Interviewer: A methionine sits beside a tryptophan in a loop of our target, a bacterial recombinase, with aromatic and charged side chains nearby.

The target sequence is: MMPYEEFEKRSEEIRAENKVLLEGFEKWLLATGLKEKTIKKHVQNVDFYINDYLLYDDCTHAKDGVPLLNGFFNWFFPRKAMWSSKASTKETVASLKKFYKCLAEAGIVGAADYQFLLSEIKHEMPEWLENYSDECRW

The starting design, a 70-residue minibinder, is: SLEDLIYLIKRAAIHLDEEERRELKPFLEEVEENFSGDDDIVEVLKQLKERFPGFYIRLIEAIKREAKSR

Co-folded model of the target and the binder:
Amino acid sequence: MMPYEEFEKRSEEIRAENKVLLEGFEKWLLATGLKEKTIKKHVQNVDFYINDYLLYDDCTHAKDGVPLLNGFFNWFFPRKAMWSSKASTKETVASLKKFYKCLAEAGIVGAADYQFLLSEIKHEMPEWLENYSDECRW
Amino acid sequence: SLEDLIYLIKRAAIHLDEEERRELKPFLEEVEENFSGDDDIVEVLKQLKERFPGFYIRLIEAIKREAKSR
Repeated sequence: MMPYEEFEKRSEEIRAENKVLLEGFEKWLLATGLKEKTIKKHVQNVDFYINDYLLYDDCTHAKDGVPLLNGFFNWFFPRKAMWSSKASTKETVASLKKFYKCLAEAGIVGAADYQFLLSEIKHEMPEWLENYSDECRW
Repeated sequence: SLEDLIYLIKRAAIHLDEEERRELKPFLEEVEENFSGDDDIVEVLKQLKERFPGFYIRLIEAIKREAKSR
């Protein structure tokens, strides 16, 4: 069990690492020709995933976040994010695909991890979107 | 910007329980409907402090922490 002070220290270290990754991601998006408003949206979506979700209860590095999408989209996002919806889920999935592609091109994650991410999205996305069916109105 | 402030409020709200988030939601809807410019940021923070003082304190600490880690 990690003491709270140690958790905070490790989280701050990972937040600093994540800042560098997000800056690199922003530059990567610029090179693809996307407009500034679209880039800001993608960066915000990834920022929320790697900083708010991956560091919620654990000290998880961004590169280790590939297998954790199901917990995010089935539990964390619908319960904790006040803006969660079918639309914002689709937008966030698109942002995470771009982010982990960026990390794979930089060699930070392996090609197999990126392919696993794509498979995870393909197979689980219908279930993730069902969290916002008519019976889940709010 | 005001839009950025609203987003930061929503991010800080993940640590509230569901009842507190439910109480905060109509406040944010009022802000989004009634305020539109960066000139309104001070008023939004003032109203947040008045209506949700405990959350306001946590929001300010989170903002300071994020600014420090830049």

How do they meet?

Designer: The binder's first helix lies against the target's Gln44, Asp47, Phe48, Asp52 and Tyr56. Its second meets Arg79, Lys80 and that methionine, Met82. Every structure here, and every rise, fall or lack of change, is estimated by computation rather than measured.

Interviewer: The first candidate is H15Y/E18D/E29D. In the binder's first helix, His15 rests against the target's Tyr56, while both glutamates in the second lack steady contacts.

Designer: Predicted affinity increases, and all three substitutions carry forward. Tyr15 keeps the Tyr56 contact and adds a hydrogen bond to the target's Asp52. The larger ring may help, though its effect isn't isolated.

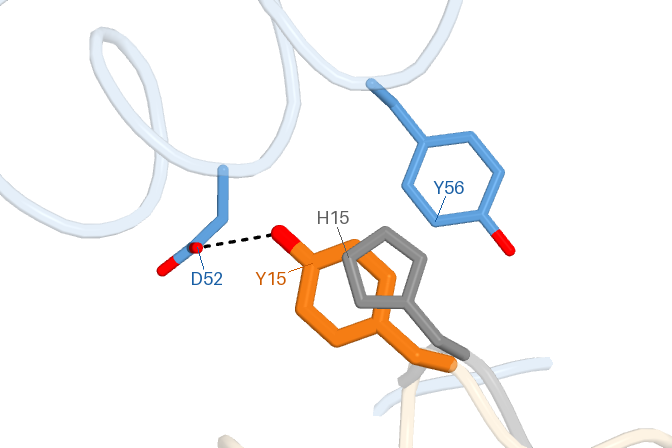
H15Y beside target Asp52 and Tyr56, with the old side chain gray, the new one orange and target residues blue. Throughout, dashed lines are the polar contacts of just the one model drawn; some don't hold up in repeat predictions, and the text doesn't count them.

Interviewer: What about K10V/K25R/L28M? All three original residues touch the target's Met82, with Lys10 also reaching its Trp83 and Lys25 its Trp138.

Designer: This is a far poorer predicted binder, so it is dropped. No reliable pose emerges. Changing three contacts around one methionine may disturb the fit against that loop.

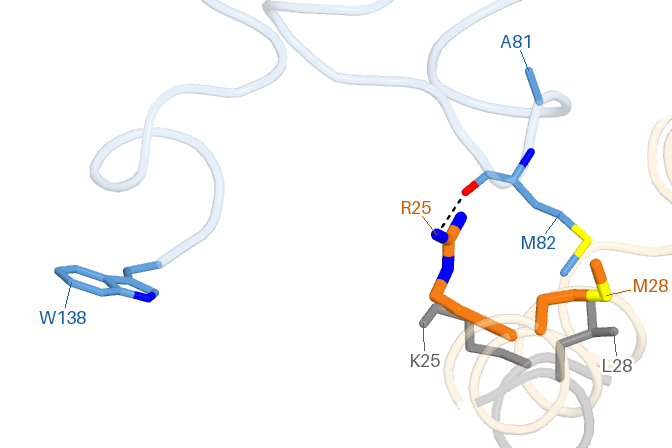
K25R and L28M with target Ala81, Met82 and Trp138.

Interviewer: Take R11K/R22K/V42E. Only the binder's Arg11 makes steady contact, forming salt bridges with the target's Asp47 and Asp52 and touching Phe48 and Trp83.

Designer: The set is predicted to be tolerated, with no clear gain, and isn't kept. Lys11 retains both salt bridges but loses the aromatic contacts, suggesting that charge matters most there.

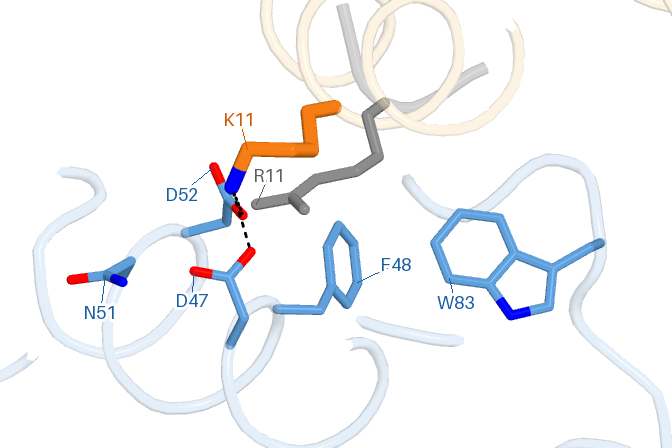
R11K with target Asp47, Phe48, Asn51, Asp52 and Trp83.

Interviewer: In Y7R/I63M/R70Q, the first-helix Tyr7 lies against the target's Trp83. The other two positions have no lasting contact.

Designer: Predicted affinity is higher, making this the best design so far. Arg7 lies along the target's Gln44 and forms a salt bridge with Asp47, although the binder's Asp4 loses its bridge to Lys40 and Tyr15 its hydrogen bond. Another positive charge by the acidic patch plausibly helps, but the three changes come together.

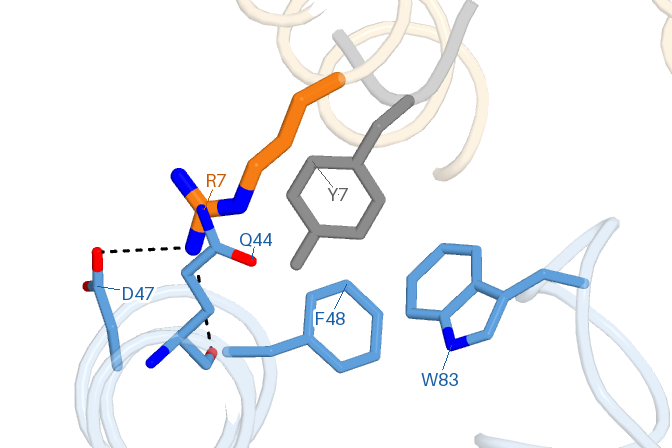
Y7R with target Gln44, Asp47, Phe48 and Trp83.

Interviewer: And R11K/I14W/L28F? The binder's Arg11 bridges the two aspartates, Ile14 nestles among the target's Phe48, Asp52, Tyr56 and Lys80, and Leu28 grazes Met82.

Designer: Predicted affinity decreases sharply, and the candidate is discarded. Its placement is uncertain. Tryptophan may be too bulky for the space Ile14 fills, though Phe28 could contribute.

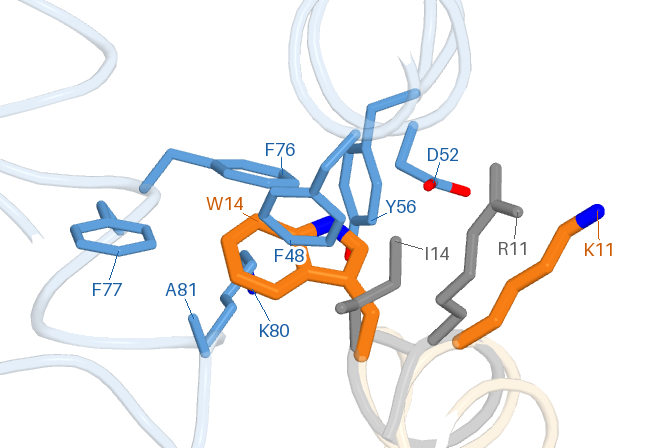
I14W and R11K overlaid on the earlier design's pose, with target residues including Phe48, Tyr56, Phe76 and Lys80.

Interviewer: How does R11M/S69Q fare? Arg11 holds those same salt bridges, and the binder's Ser69 only brushes the target's Lys19.

Designer: It is inferior by the score and isn't kept. Met11 touches the target's Phe48 and Trp83 but cannot pair with the aspartates, while Gln69 skims Glu12. Hydrophobic contact apparently doesn't repay the lost charge.

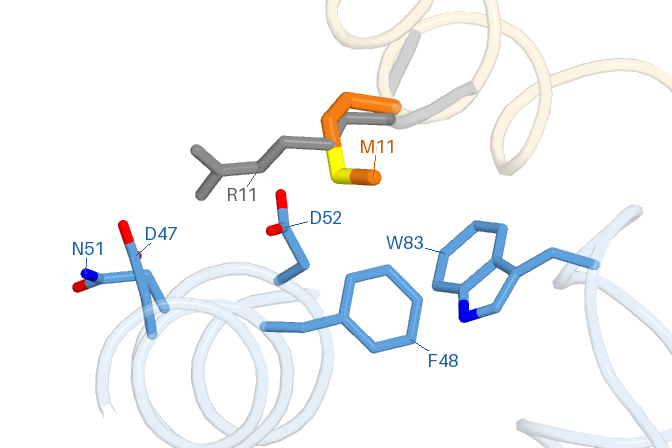
R11M with target Asp47, Phe48, Asn51, Asp52 and Trp83.

Interviewer: D18E/R21E/L28N changes the second helix. Asp18 pairs with the target's Arg79, and Leu28 grazes Met82. Arg21 hydrogen-bonds to the Arg79 backbone and touches Lys80 and Trp138, despite the positive charges nearby.

Designer: The combination is predicted to be severely damaging and is rejected. No dependable pose results. Glutamate might seem suited to those positive neighbors, but it cannot donate arginine's side-chain hydrogen bond, which may matter more.

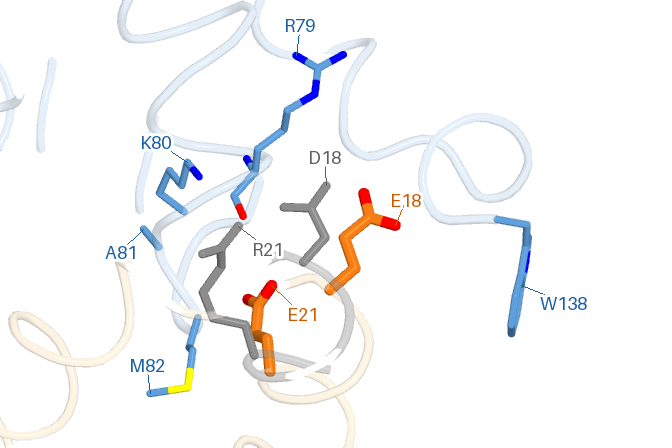
R21E and D18E with target Arg79, Lys80, Ala81, Met82 and Trp138.

Interviewer: Consider R11K/K25H. The binder's Arg11 pairs with the aspartates, and Lys25 lies against the target's Met82 and Trp138.

Designer: Predicted affinity is much lower, so neither is adopted. The complex has no trustworthy arrangement. Since Lys11 is tolerated in an earlier candidate, suspicion falls on His25, whose short ring may not replace lysine's flexible chain.

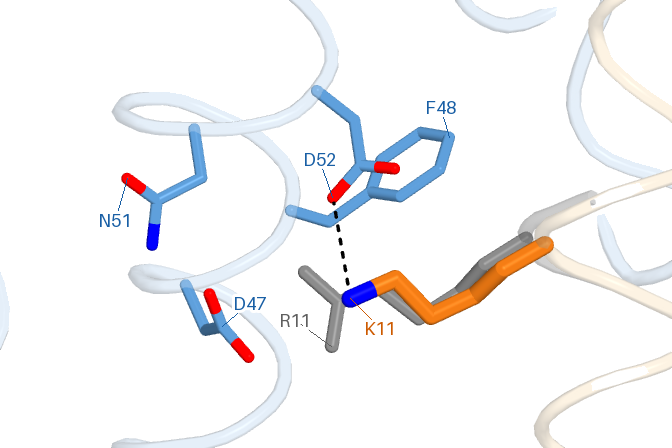
R11K with target Asp47, Phe48, Asn51 and Asp52.

Interviewer: What happens with I14F/R21E/K25R? The binder's Ile14 sits by the target's Phe48 and Tyr56, Arg21 bonds to the Arg79 backbone, and Lys25 touches Met82 and Trp138.

Designer: It is greatly inferior by the score and is set aside. No pose can be trusted. Extra bulk at 14 and changes at 21 and 25 each echo earlier losses, so the cause can't be assigned.

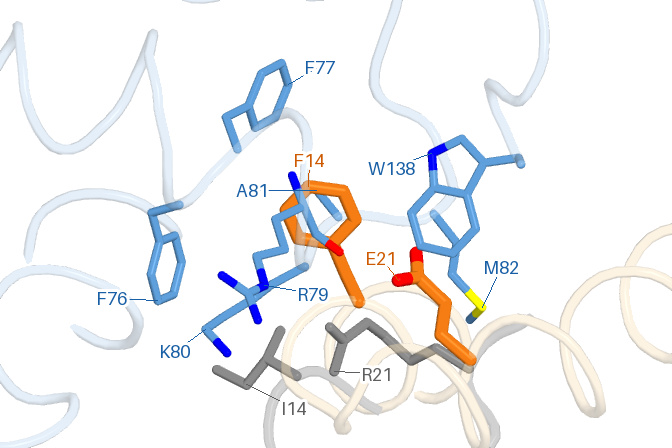
I14F and R21E overlaid on the earlier design's pose, with target residues including Phe76, Arg79, Lys80 and Met82.

Interviewer: R11K/Y15F alters the binder's salt-bridging Arg11 and its Tyr15, which leans on the target's Tyr56.

Designer: The pair is predicted to be advantageous and gives the best design so far. Lys11 keeps both bridges, and Phe15 keeps the Tyr56 contact. Elsewhere, the binder's Glu3 pairs with the target's Lys40, and Lys25 bonds to the Met82 backbone. A small shift in seating may explain the gain.

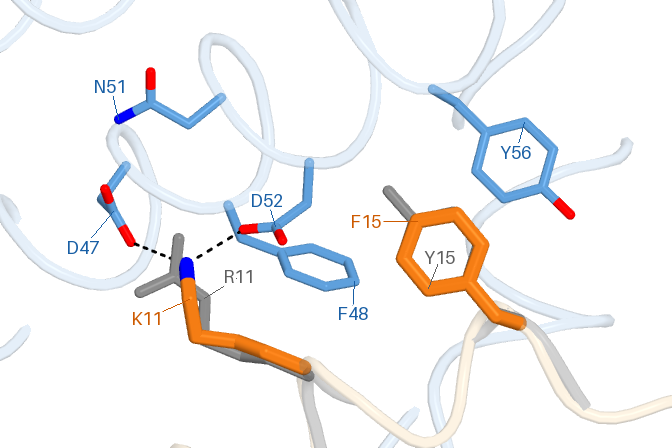
R11K and Y15F with target Asp47, Phe48, Asn51, Asp52 and Tyr56.

Interviewer: Then R7K/F15L? The binder's Arg7 bridges to the target's Asp47 and bonds to the Gln44 backbone, while Phe15 meets Tyr56.

Designer: Predicted affinity decreases steeply, and the pair is dropped. The binding position becomes uncertain. Lysine keeps the charge but may not make both of arginine's contacts, and leucine lacks a flat ring. Either could matter.

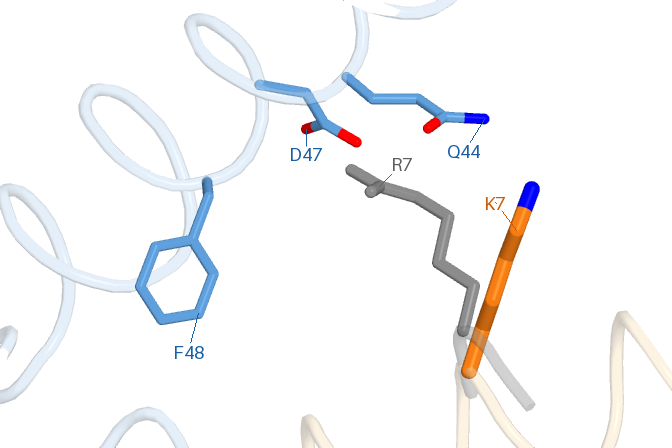
R7K with target Gln44, Asp47 and Phe48.

Interviewer: R7S/R21Y replaces two binder arginines, one holding the target's Gln44 and Asp47, the other its Arg79, Lys80 and Met82.

Designer: That makes a much poorer predicted binder, which isn't retained. There is no convincing pose. Both arginines donate hydrogen bonds to the target's backbone, and a short serine and rigid tyrosine probably cannot reproduce them.

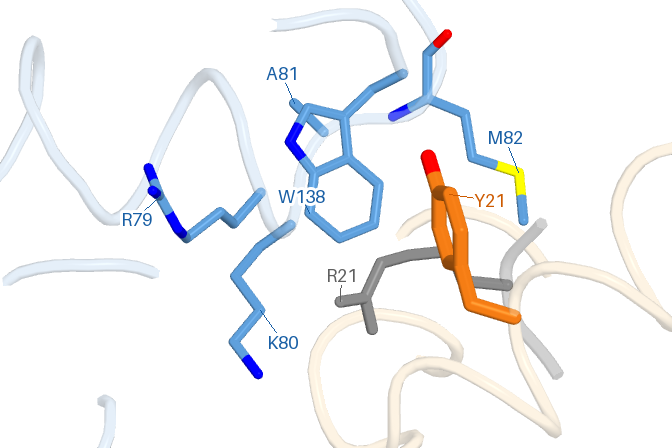
R21Y with target Arg79, Lys80, Ala81, Met82 and Trp138.

Interviewer: What of R7T/F15M? Again, Arg7 engages the target's Gln44 and Asp47, and Phe15 its Tyr56.

Designer: Predicted affinity is far lower, so the best design so far stands. Thr7 hardly reaches Gln44 and makes neither the salt bridge nor the hydrogen bond. Met15 still touches Tyr56, making position 7 the likelier cause, though losing the ring may also cost.

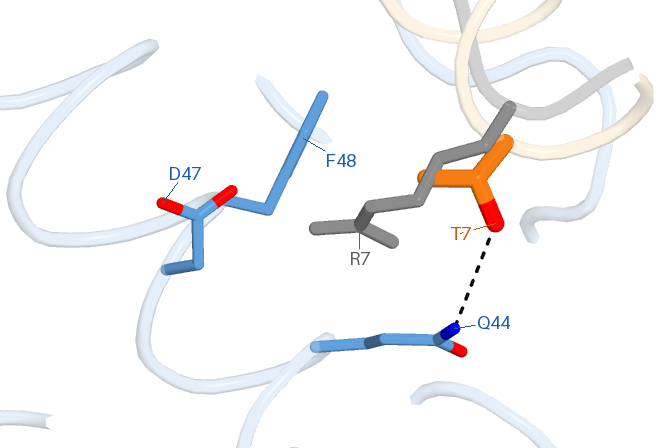
R7T with target Gln44, Asp47 and Phe48.

Interviewer: E3H/K10M/I14V lies along the first helix. Glu3 pairs with the target's Lys40, Lys10 touches Trp83, and Ile14 contacts Phe48, Asp52, Tyr56, Phe76 and Lys80.

Designer: These substitutions are predicted to be very damaging and are rejected. His3 loses the salt bridge, Met10 stays on Trp83, and Val14 no longer reaches Asp52. The binder's Ala13 contact and Lys25 hydrogen bond with Met82 also vanish. Valine may underfill its space, but the blame could be shared.

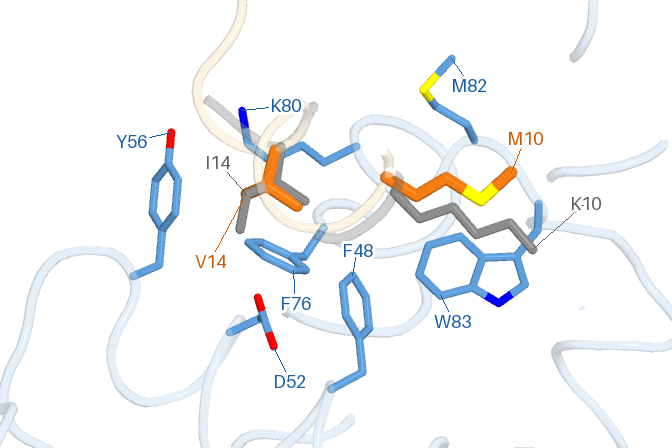
I14V and K10M with target residues including Phe48, Asp52, Tyr56, Met82 and Trp83.

Interviewer: And K10Q/F15Y? The binder's Lys10 rests on the target's Trp83, and Phe15 on its Tyr56.

Designer: This is a better predicted binder, and both substitutions are kept. Gln10 and Tyr15 hold the same partners. The binder's Arg21 and Lys25 gain contact with the target's Trp138, while Glu3 loses its bridge and Leu28 leaves Met82. The contacts don't clearly explain the improvement.

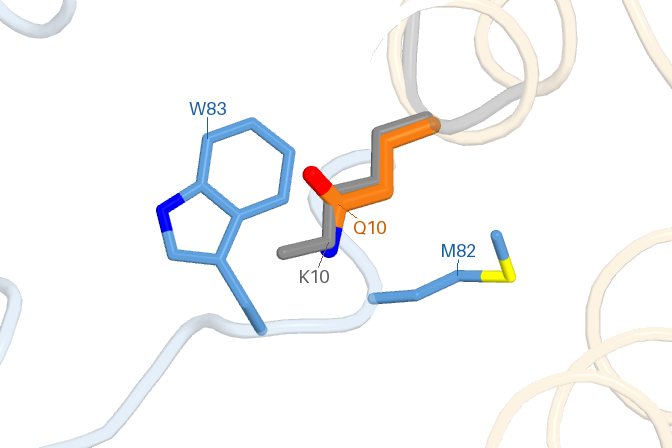
K10Q with target Met82 and Trp83.

Interviewer: L48V/E61A changes the binder's third and fourth helices, where neither residue steadily touches the target.

Designer: Predicted affinity is essentially unchanged, and the pair isn't adopted. Neither new side chain makes steady contact, which probably explains it. The binder's Glu3 regains its bridge to the target's Lys40 without evident benefit.

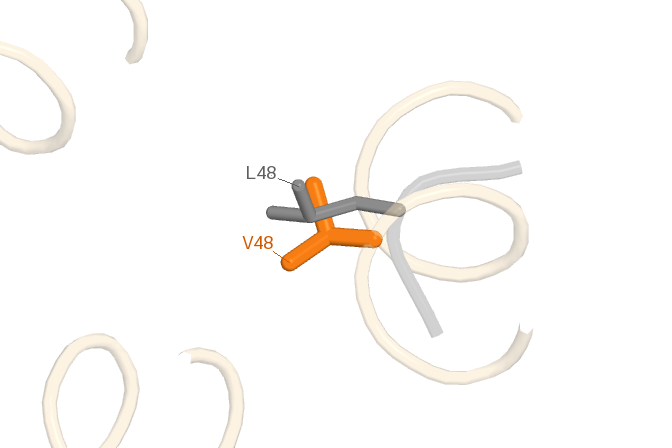
L48V, with no target residue close enough to be drawn.

Interviewer: Which design is best overall?

Designer: The K10Q/F15Y candidate, with a confidently modelled interface and far higher predicted affinity than the start. Altogether it carries Y7R/K10Q/R11K/H15Y/E18D/E29D/I63M/R70Q.

Its sequence is: SLEDLIRLIQKAAIYLDDEERRELKPFLDEVEENFSGDDDIVEVLKQLKERFPGFYIRLIEAMKREAKSQ

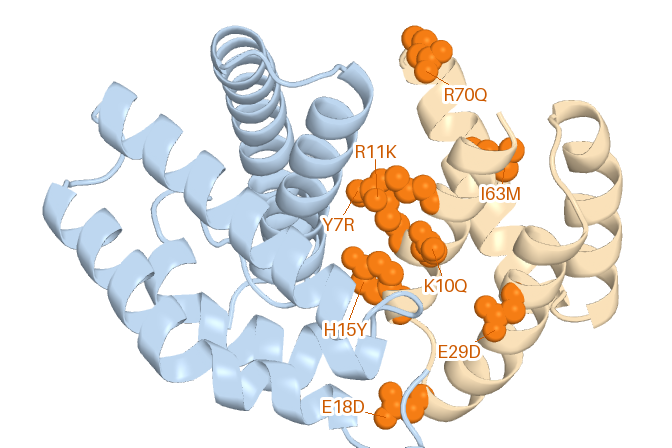
The final complex, with the target pale blue, the binder pale orange and side chains that differ from the start as orange spheres.

Interviewer: So what does this target want from a binder?

Designer: On the binder's first helix, the predictions favor arginine at 7 for the target's Gln44 and Asp47, and lysine or arginine at 11 for Asp47 and Asp52. They favor isoleucine at 14, among the target's Phe48, Tyr56 and Phe76, and tyrosine or phenylalanine at 15 against Tyr56. Glutamine or lysine suits position 10, beside the target's Trp83.

On the second helix, they favor keeping Arg21 and Lys25, which bond to the target's backbone at Arg79 and Met82 and lie against Met82 and Trp138. The binder's Ala13 and Leu24 add contact with that methionine.

They disfavor removing the charge at 11, shortening Arg7, resizing Ile14, losing the ring at 15, or replacing Arg21 or Lys25, even where nearby charges invite it. Every candidate changes several residues, so these preferences remain inferences.